Designing a small binder for a loop-rich surface of a SleB domain protein

A surface that mixes aromatic rings, prolines and polar groups poses a double problem for a binder. The rings offer nonpolar area to cover, but any polar group buried along with them gives up its water and needs a new partner. The target here, a cell wall hydrolase SleB domain-containing protein from Hyphomicrobiales, presents such a surface, much of it on loops. The starting design is a minibinder of 73 residues. All structures and binding effects described here are predicted by computation, and none has been measured.

Target sequence: MRIPFKTSAALLTLLALSGCASFAPRMSAQECMARAMYFESNRSSEEGMVAVGTVVMNRVESREFPDTVCGVVGQKNQFAPGVLTKRMDKGRDLAFATADKVLNGTRHGWVGDRAMFFHTAGYSFPYKNMHYVAILGGNSFYEKRRDAWMTQDMVAERQREAANRSQDGFFSFLDPFDVF

Starting binder sequence: SEELEKMFAGMSPEQLEKLLKEAFKHPPKGLPHPNPNMGFSEDDFDPELFNRMSAKMTPEEMTKQMMYMLGAQ

Backbone model:
């Protein structure tokens, strides 16, 4: 003997529970991004925060990582312990404002769209696949490549030369008689 | 920190390499993961690069480097 009414009631119950679970609050993408910026950079550098946020978005947009900001930031052993739970103090407002900019499309041009990794600047590592692209906010940013050849020192020199060329180019445009 | 300097200075480059490889295979209990954003594996280790790196370091620099790579402060 079958009792079809119990089956129908179970289906309706499951649908109702699924609907309730859909309304459970979740940490926003902005907060997850801001937390990554806050705990992984020097907290007073918008440029350093944009660089961290660029890596987060590069991961979101890749096939190798979770496809949400909170998934990337919450990925086991990828960000500082307590990144999603620890208290934020000074620098919180900057991190939230910067996270909003990155979520709206701001990226760091030197970091680019292929750098998936970074570490504290100035430490050396004995690995053959670290191709450095930028040093920003106390972090060294790199691509993982078989043919890696850019070192941290080479990046630092390139960044200094770029800054000098901008200043020299601007200065070269000045009329000699105006500057004396 | 002086005891750590003496410990690492007493280790050969081969011993330091083995320590690092073991730490990545079996992270020490209670230590943070070595730089969670680095994305490398033990297969990417280059012994010749490590030897060149080590040769340029003082014992103090080597200690800071090893502690960072092992995930300790």
């Amino acid at each position: 003997m079958r009792i079809p009414f119990k089956t129908s009631a179970a289906l309706l119950t499951l649908l109702a529970l699924s609907g309730c679970a859909s309304f459970a609050p979740r940490m926003s993408a902005q907060e997850c991004m801001a937390r990554a910026m806050y705990f992984e950079s020097n907290r007073s550098s918008e440029e350093g925060m944009v660089a961290v946020g660029t890596v987060v978005m590069n991961r979101v947009e890749s096939r190798e990582f979770p496809d949400t900001v909170c998934g990337v930031v919450g990925q086991k052993n990828q960000f500082a312990p307590g990144v999603l739970t620890k208290r934020m103090d000074k620098g919180r407002d900057l991190a939230f404002a910067t996270a909003d900019k990155v979520l709206n499309g701001t990226r760091h041009g030197w970091v680019g769209d292929r750098a998936m990794f970074f570490h504290t600047a100035g430490y050396s590592f004995p690995y053959k696949n670290m191709h450095y692209v930028a040093i920003l906010g106390g972090n060294s940013f790199y691509e993982k490549r078989r043919d890696a050849w850019m070192t941290q020192d080479m990046v630092a020199e390139r960044q200094r030369e770029a800054a000098n060329r901008s200043q020299d180019g601007f200065f070269s445009f000045l009329d000699p008689f105006d500057v004396f | 920190s002086e005891e750590l300097e003496k410990m690492f200075a007493g280790m050969s480059p081969e011993q330091l390499e083995k320590l690092l490889k073991e730490a990545f295979k079996h992270p020490p209990k209670g230590l943070p993961h070595p730089n969670p954003n680095m994305g490398f594996s033990e297969d990417d280790f280059d012994p010749e690069l490590f030897n060149r790196m080590s040769a340029k370091m003082t014992p103090e620099e080597m200690t800071k480097q090893m502690m960072y790579m092992l995930g300790a402060q």

The site centres on the target loop running from Y123 to N129, together with the strand residues H119, T120, Y142 and K144 and a second loop around N77. The binder meets it with a long loop of its own and with helices 3 and 4. Each variant is compared with the parent sequence, meaning the best design up to that point. Mutations always refer to the binder.

The first variant is F24→Y/F45→G. In the parent, F24 on helix 2 only grazes the target's Y127, while the loop residue F45 rests against the target's P126 and Y127. Swapped into the parent sequence, the pair is predicted to impair binding severely. No reliable complex emerges, so there are no new contacts to read. Glycine removes a ring from the interface and makes the loop more flexible, which could explain the loss, but the hydroxyl added at position 24 may also contribute.

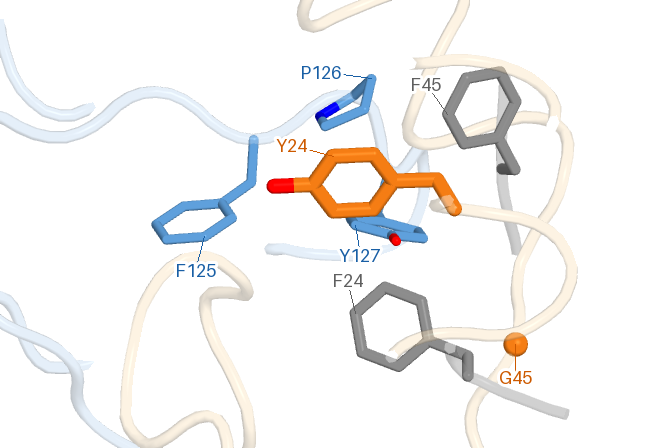
F24→Y/F45→G is shown near the target's F125, P126 and Y127 with the variant laid onto the parent's pose, old side chains in gray, new ones in orange and target residues in blue. Dashes in these pictures mark polar contacts in a single prediction; some don't hold up in repeat predictions, and the text doesn't count them.

N35→R changes a residue of the long loop that lies against the target's H119. This variant is predicted to bind the target better, and it becomes the parent sequence. The arginine makes only light contact with the target's N77, H119 and T120 and forms no salt bridge. Its length and charge may suit this polar area, but the contacts do not explain the gain.

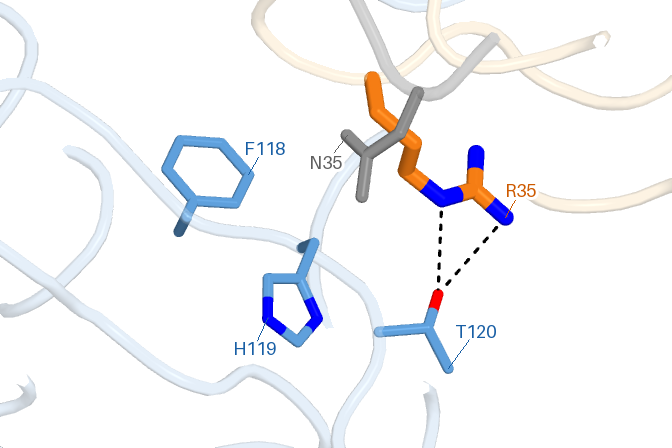
N35→R is shown with the target's F118, H119 and T120.

Y68→F removes the hydroxyl from a tyrosine on helix 4. That tyrosine packs against the target's H119, T120, Y123 and F125 and hydrogen bonds to both the side chain and the backbone of T120. Predicted affinity is diminished relative to the parent, which is kept. The phenylalanine still meets T120, Y123 and F125, but the hydrogen bonds and the H119 contact are gone. Since the residues differ only by the hydroxyl, it probably serves to satisfy the polar groups of T120 beside the ring.

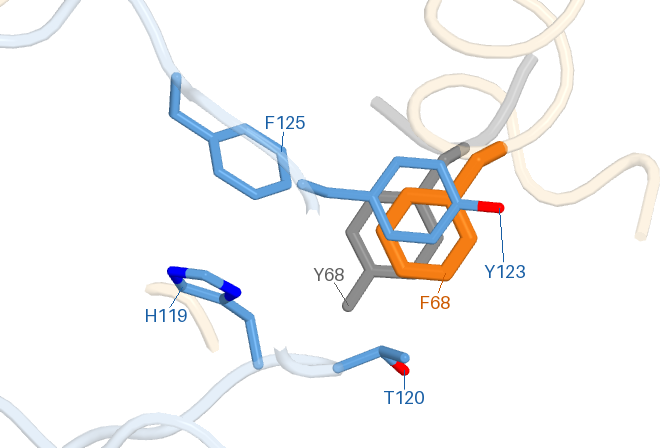
Y68→F is shown with the target's H119, T120, Y123 and F125.

F24→I/D44→N pairs a change at the lightly engaged F24 with one at a well-connected loop residue. The binder's D44 lies against the target's Y127 and N129, hydrogen bonds to N129, pairs backbone to backbone with K128 and forms a salt bridge with K144. Were the binder to take on both mutations, the expected result would be a large loss of binding. The complex cannot be placed with confidence. Asparagine lacks the charge for the salt bridge, and isoleucine replaces a flat ring with a branched chain, so either could be responsible. Neither is retained.

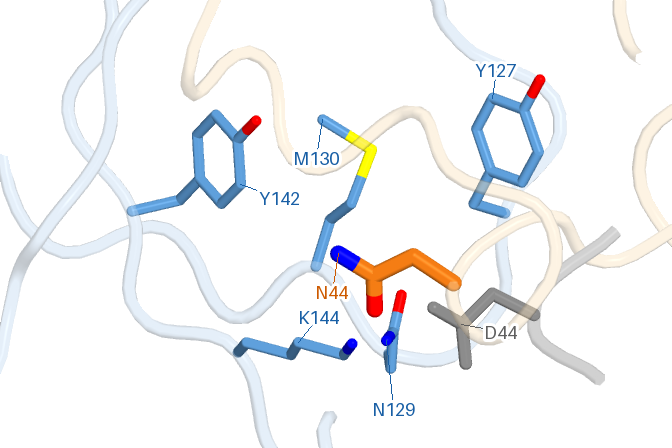
D44→N is shown with the target's Y127, N129, M130, Y142 and K144, the variant laid onto the parent's pose.

H33→Q alters a loop histidine that, in the current parent, sits against the target's A80 and P81. Introducing it leaves the predicted affinity about the same, and the parent stands. The glutamine finds no lasting contact, while the binder's P36 picks up the target's N77 and Q78. The histidine's contacts seem to be either minor or replaceable by a small shift of the loop.

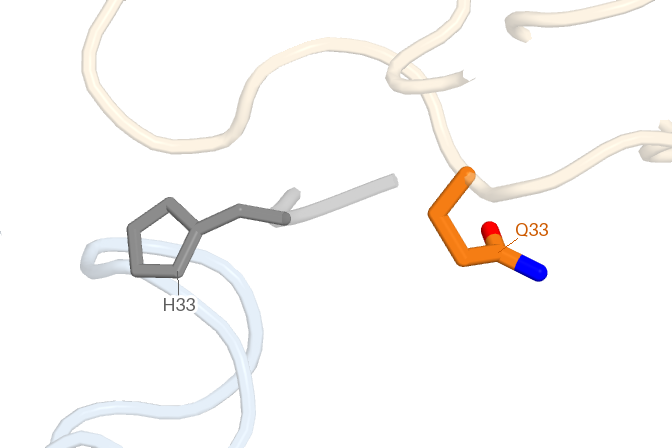
H33→Q is shown with the parent binder laid onto the new pose, where no target residue is close enough to be drawn.

L49→K places a charge on helix 3, where leucine touches the target's P126. If tested, this variant should come out level with the parent, so it is not adopted. Lysine keeps the P126 contact, presumably through its methylene chain, and adds a hydrogen bond to the backbone of Y127. The binder's D43 also gains a backbone hydrogen bond to the target's K128, but its F40 leaves F125 and its D44 no longer packs against N129. These gains and losses may roughly cancel.

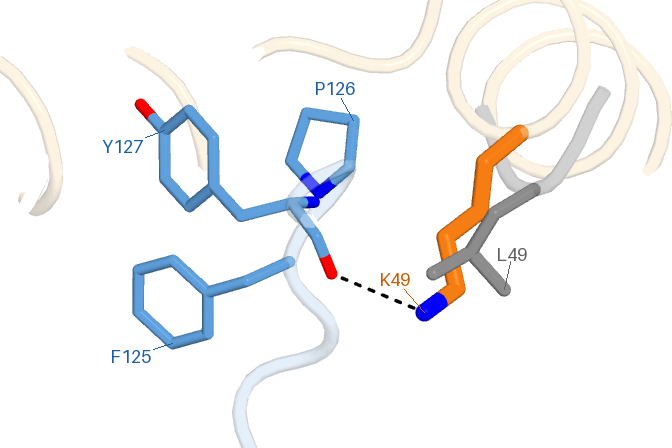
L49→K is shown with the target's F125, P126 and Y127.

D44→E/F50→W enlarges two residues while preserving their character. D44 holds the contacts with the target's Y127, K128, N129 and K144, and F50 on helix 3 leans on P126. Placed in the parent sequence, the two mutations do not appreciably alter predicted binding, and they are set aside. Glutamate keeps the salt bridge, the backbone pairing and the N129 contacts, though it loses Y127. Tryptophan still covers P126, and the binder's P36 gains contact with the target's N77. In this combination at least, an acid and an aromatic ring appear to do their jobs at a larger size.

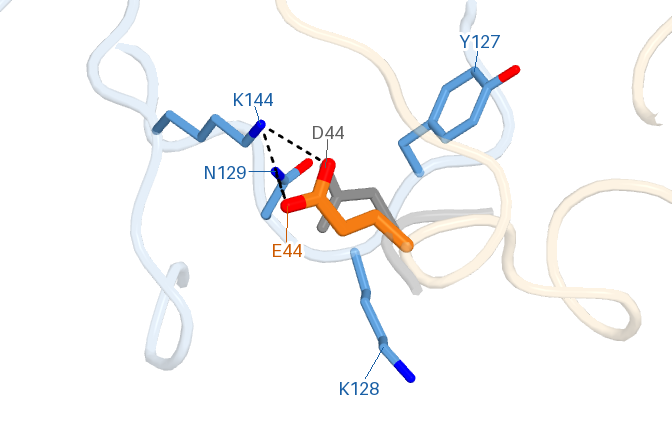
D44→E is shown with the target's Y127, K128, N129 and K144.

P27→H/F50→D replaces a loop proline that has no persistent target contact, along with the phenylalanine on the target's P126. This variant is predicted to bind far worse, yields no dependable pose and is discarded. A carboxylate is a poor partner for a proline ring, which offers nothing to repay its loss of water. That reading fits the earlier tolerance of tryptophan, although removing P27 could also have disturbed the binder's loop.

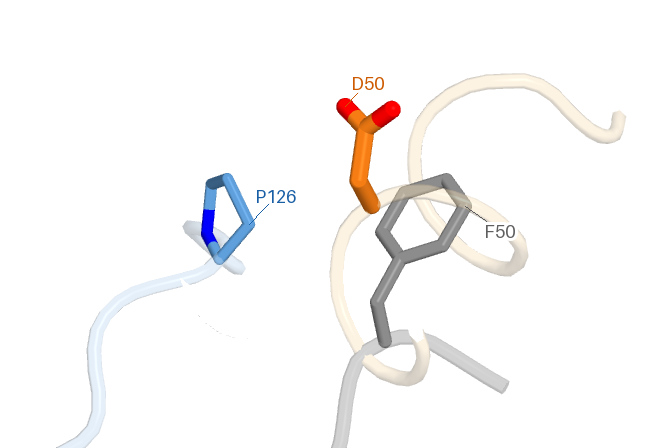
F50→D is shown with the target's P126.

R35→V/D44→E changes the arginine that brushes the target's N77, H119 and T120 and the aspartate that pairs with K144. Computed affinity falls far below that of the parent, which remains in place, and no credible complex is obtained. Because glutamate at position 44 was tolerated alongside F50→W, suspicion falls on the valine, whose short, branched side chain may not suit this polar stretch of loop. Neither mutation has been examined alone, so the assignment is tentative.

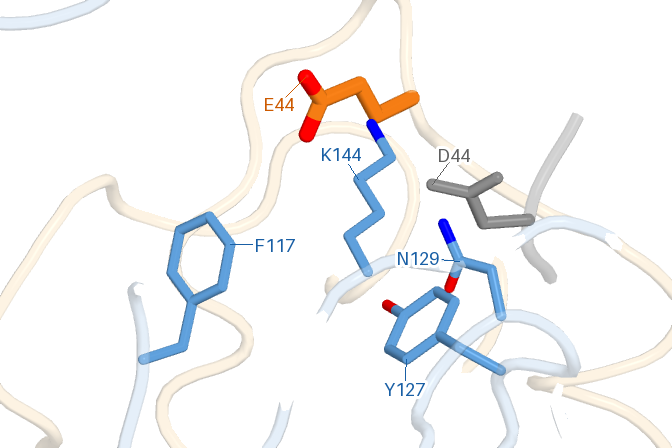
D44→E is shown with the target's F117, Y127, N129 and K144, the variant laid onto the parent's pose.

A23→T/N37→S involves two residues with little direct role in the parent. A23 on helix 2 makes no regular contact with the target, and the loop residue N37 only skims Q78. Were the binder to adopt this pair, the prediction is a large improvement in binding, and the variant becomes the new parent sequence. Neither new residue holds a steady contact. Instead, the binder's F24 now packs against the target's F125 and P126 and hydrogen bonds through its backbone to Y127. Meanwhile the binder's Q65 stops packing against S124, and its M69 leaves P126. The benefit is probably indirect, through a rearrangement that brings helix 2 onto the aromatic loop, and it cannot be assigned to either mutation alone.

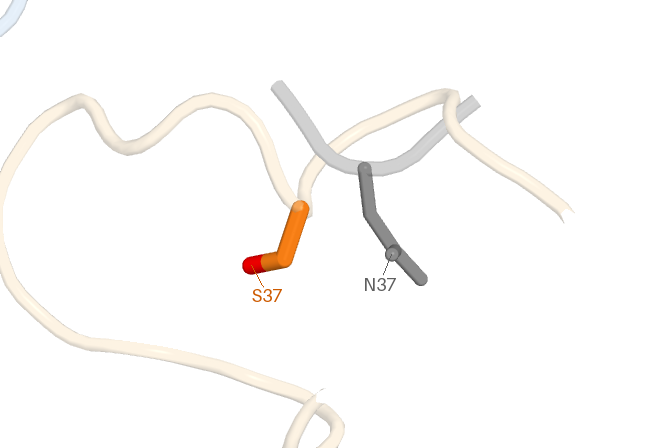
N37→S is shown with the parent binder laid onto the new pose, where no target residue lies near enough to be drawn.

M38→I exchanges a flexible loop methionine, now only in glancing contact with the target's Q78 and F117, for a branched residue. Introducing it lowers the predicted affinity sharply, and it is rejected. The isoleucine does pack against the target's H119 and F125. The binder's H33 also reaches N77, its R35 forms a salt bridge with the target's E40, and its M69 returns to P126. However, F24 loses its newly acquired contacts with F125, P126 and Y127. The loop seems to settle into a different arrangement, in which the added contacts do not make up for the displaced F24.

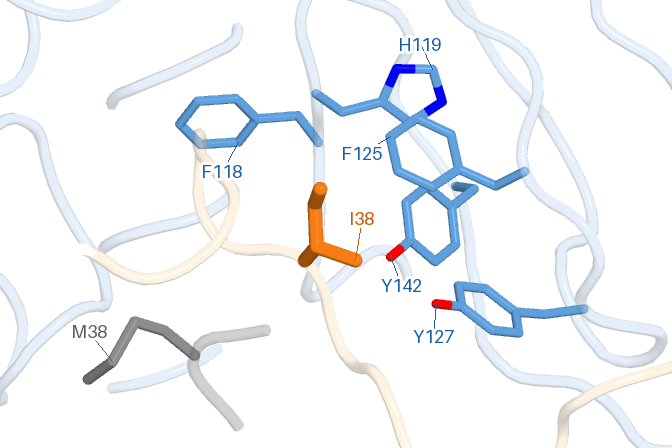
M38→I is shown with the target's F118, H119, F125, Y127 and Y142, the parent binder laid onto the new pose.

M38→R/K64→E changes the same methionine and reverses the charge of a helix 4 lysine at the fringe of the target's Y123. If tested, this variant should come out behind the parent, which is again kept. Arginine lies against the target's H119 and makes a backbone hydrogen bond to Y142, while glutamate stays in marginal contact with Y123. As with isoleucine, closer contact at position 38 brings no benefit. The contacts give no clear cause for the loss, and the charge reversal may share in it.

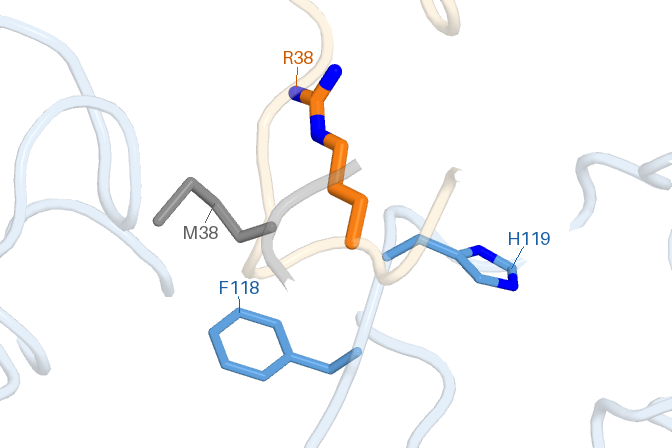
M38→R is shown with the target's F118 and H119, the parent binder laid onto the new pose.

Q65→Y puts a ring on helix 4, where glutamine packs against the target's Y123 and hydrogen bonds to the backbone of S124. Swapped into the parent sequence, it is predicted to weaken binding greatly and is not carried forward. The tyrosine contacts Y123 and F125, but the hydrogen bond disappears. Extra aromatic contact is apparently a poor trade for a slender amide that can reach the target's backbone.

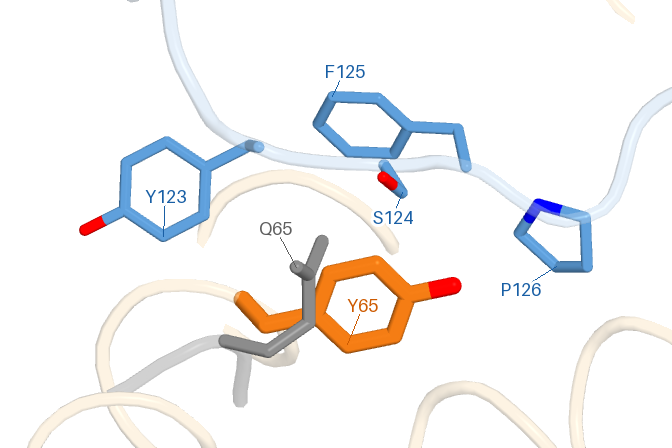
Q65→Y is shown with the target's Y123, S124, F125 and P126.

M38→S/Q65→Y shortens the methionine near the target's Q78 and F117 and again replaces the glutamine bonded to S124. This variant is expected to bind far worse than the parent and is dropped. It gives no trustworthy pose. Q65→Y alone already causes a large predicted loss, so the result shows only that serine at position 38 does not rescue it.

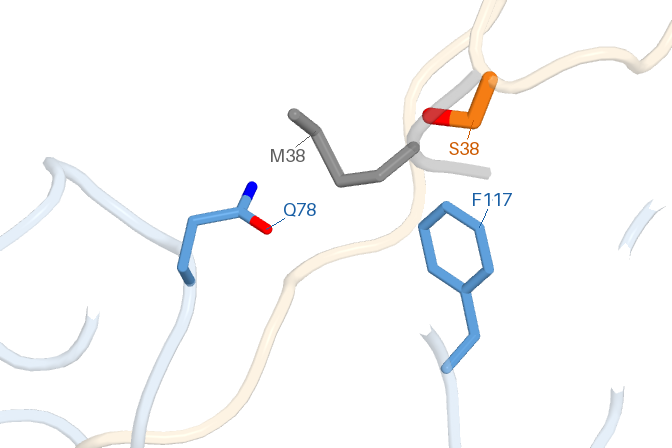
M38→S is shown with the target's Q78 and F117, the variant laid onto the parent's pose.

F40→H makes a loop ring smaller and more polar where it rests on the target's Y127 and M130. Predicted affinity is about that of the parent, which is retained. Histidine preserves both contacts and adds hydrogen bonds to the target's N129 and Y142. Elsewhere, the binder's P32 meets N77 and its P36 meets R59 and F79. The new hydrogen bonds may do little more than repay the cost of taking a polar ring out of water.

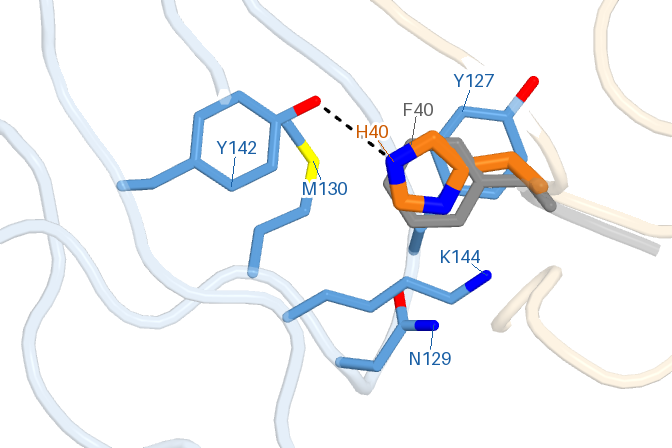
F40→H is shown with the target's Y127, N129, M130, Y142 and K144.

The best design overall carries A23→T/N35→R/N37→S. It is predicted to bind far better than the starting design, and its interface is modelled with confidence.

Final binder sequence: SEELEKMFAGMSPEQLEKLLKETFKHPPKGLPHPRPSMGFSEDDFDPELFNRMSAKMTPEEMTKQMMYMLGAQ

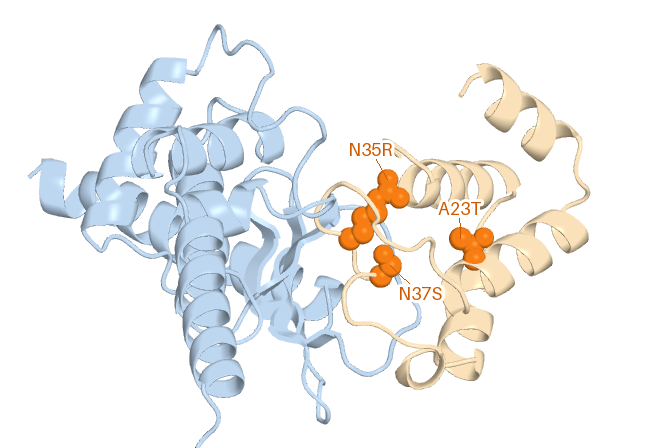
The final complex is shown with the target in pale blue, the binder in pale orange and the side chains that differ from the start as orange spheres.

The predictions favor a binder that surrounds the target's F125, P126 and Y127 with nonpolar side chains, supplied here by F24, F45, L49, F50, M53 and M69. Around this core, they favor polar groups that meet specific partners: the binder's Y68 hydroxyl at the target's T120, its Q65 amide at the backbone of S124, and the backbones of its D44 and D46 at K128 and P126. An acid at binder position 44 is the safer choice, although its salt bridge to the target's K144 is not evident in the final model. Arginine at 35, methionine at 38 and the pairing of T23 with S37 are also preferred, probably for how they arrange the binder more than for what they touch.

There is room for glutamine at binder position 33, histidine at 40 and lysine at 49, though none brings a predicted gain. The clearest mutations to avoid are phenylalanine at 68, tyrosine at 65 and isoleucine at 38. Glycine at 45, aspartate at 50, asparagine at 44, valine at 35 and replacements of F24 are suspect, but appear only in paired mutations. On this surface, the predictions favor keeping the aromatic loop covered and the existing hydrogen bonds satisfied over simply adding contacts.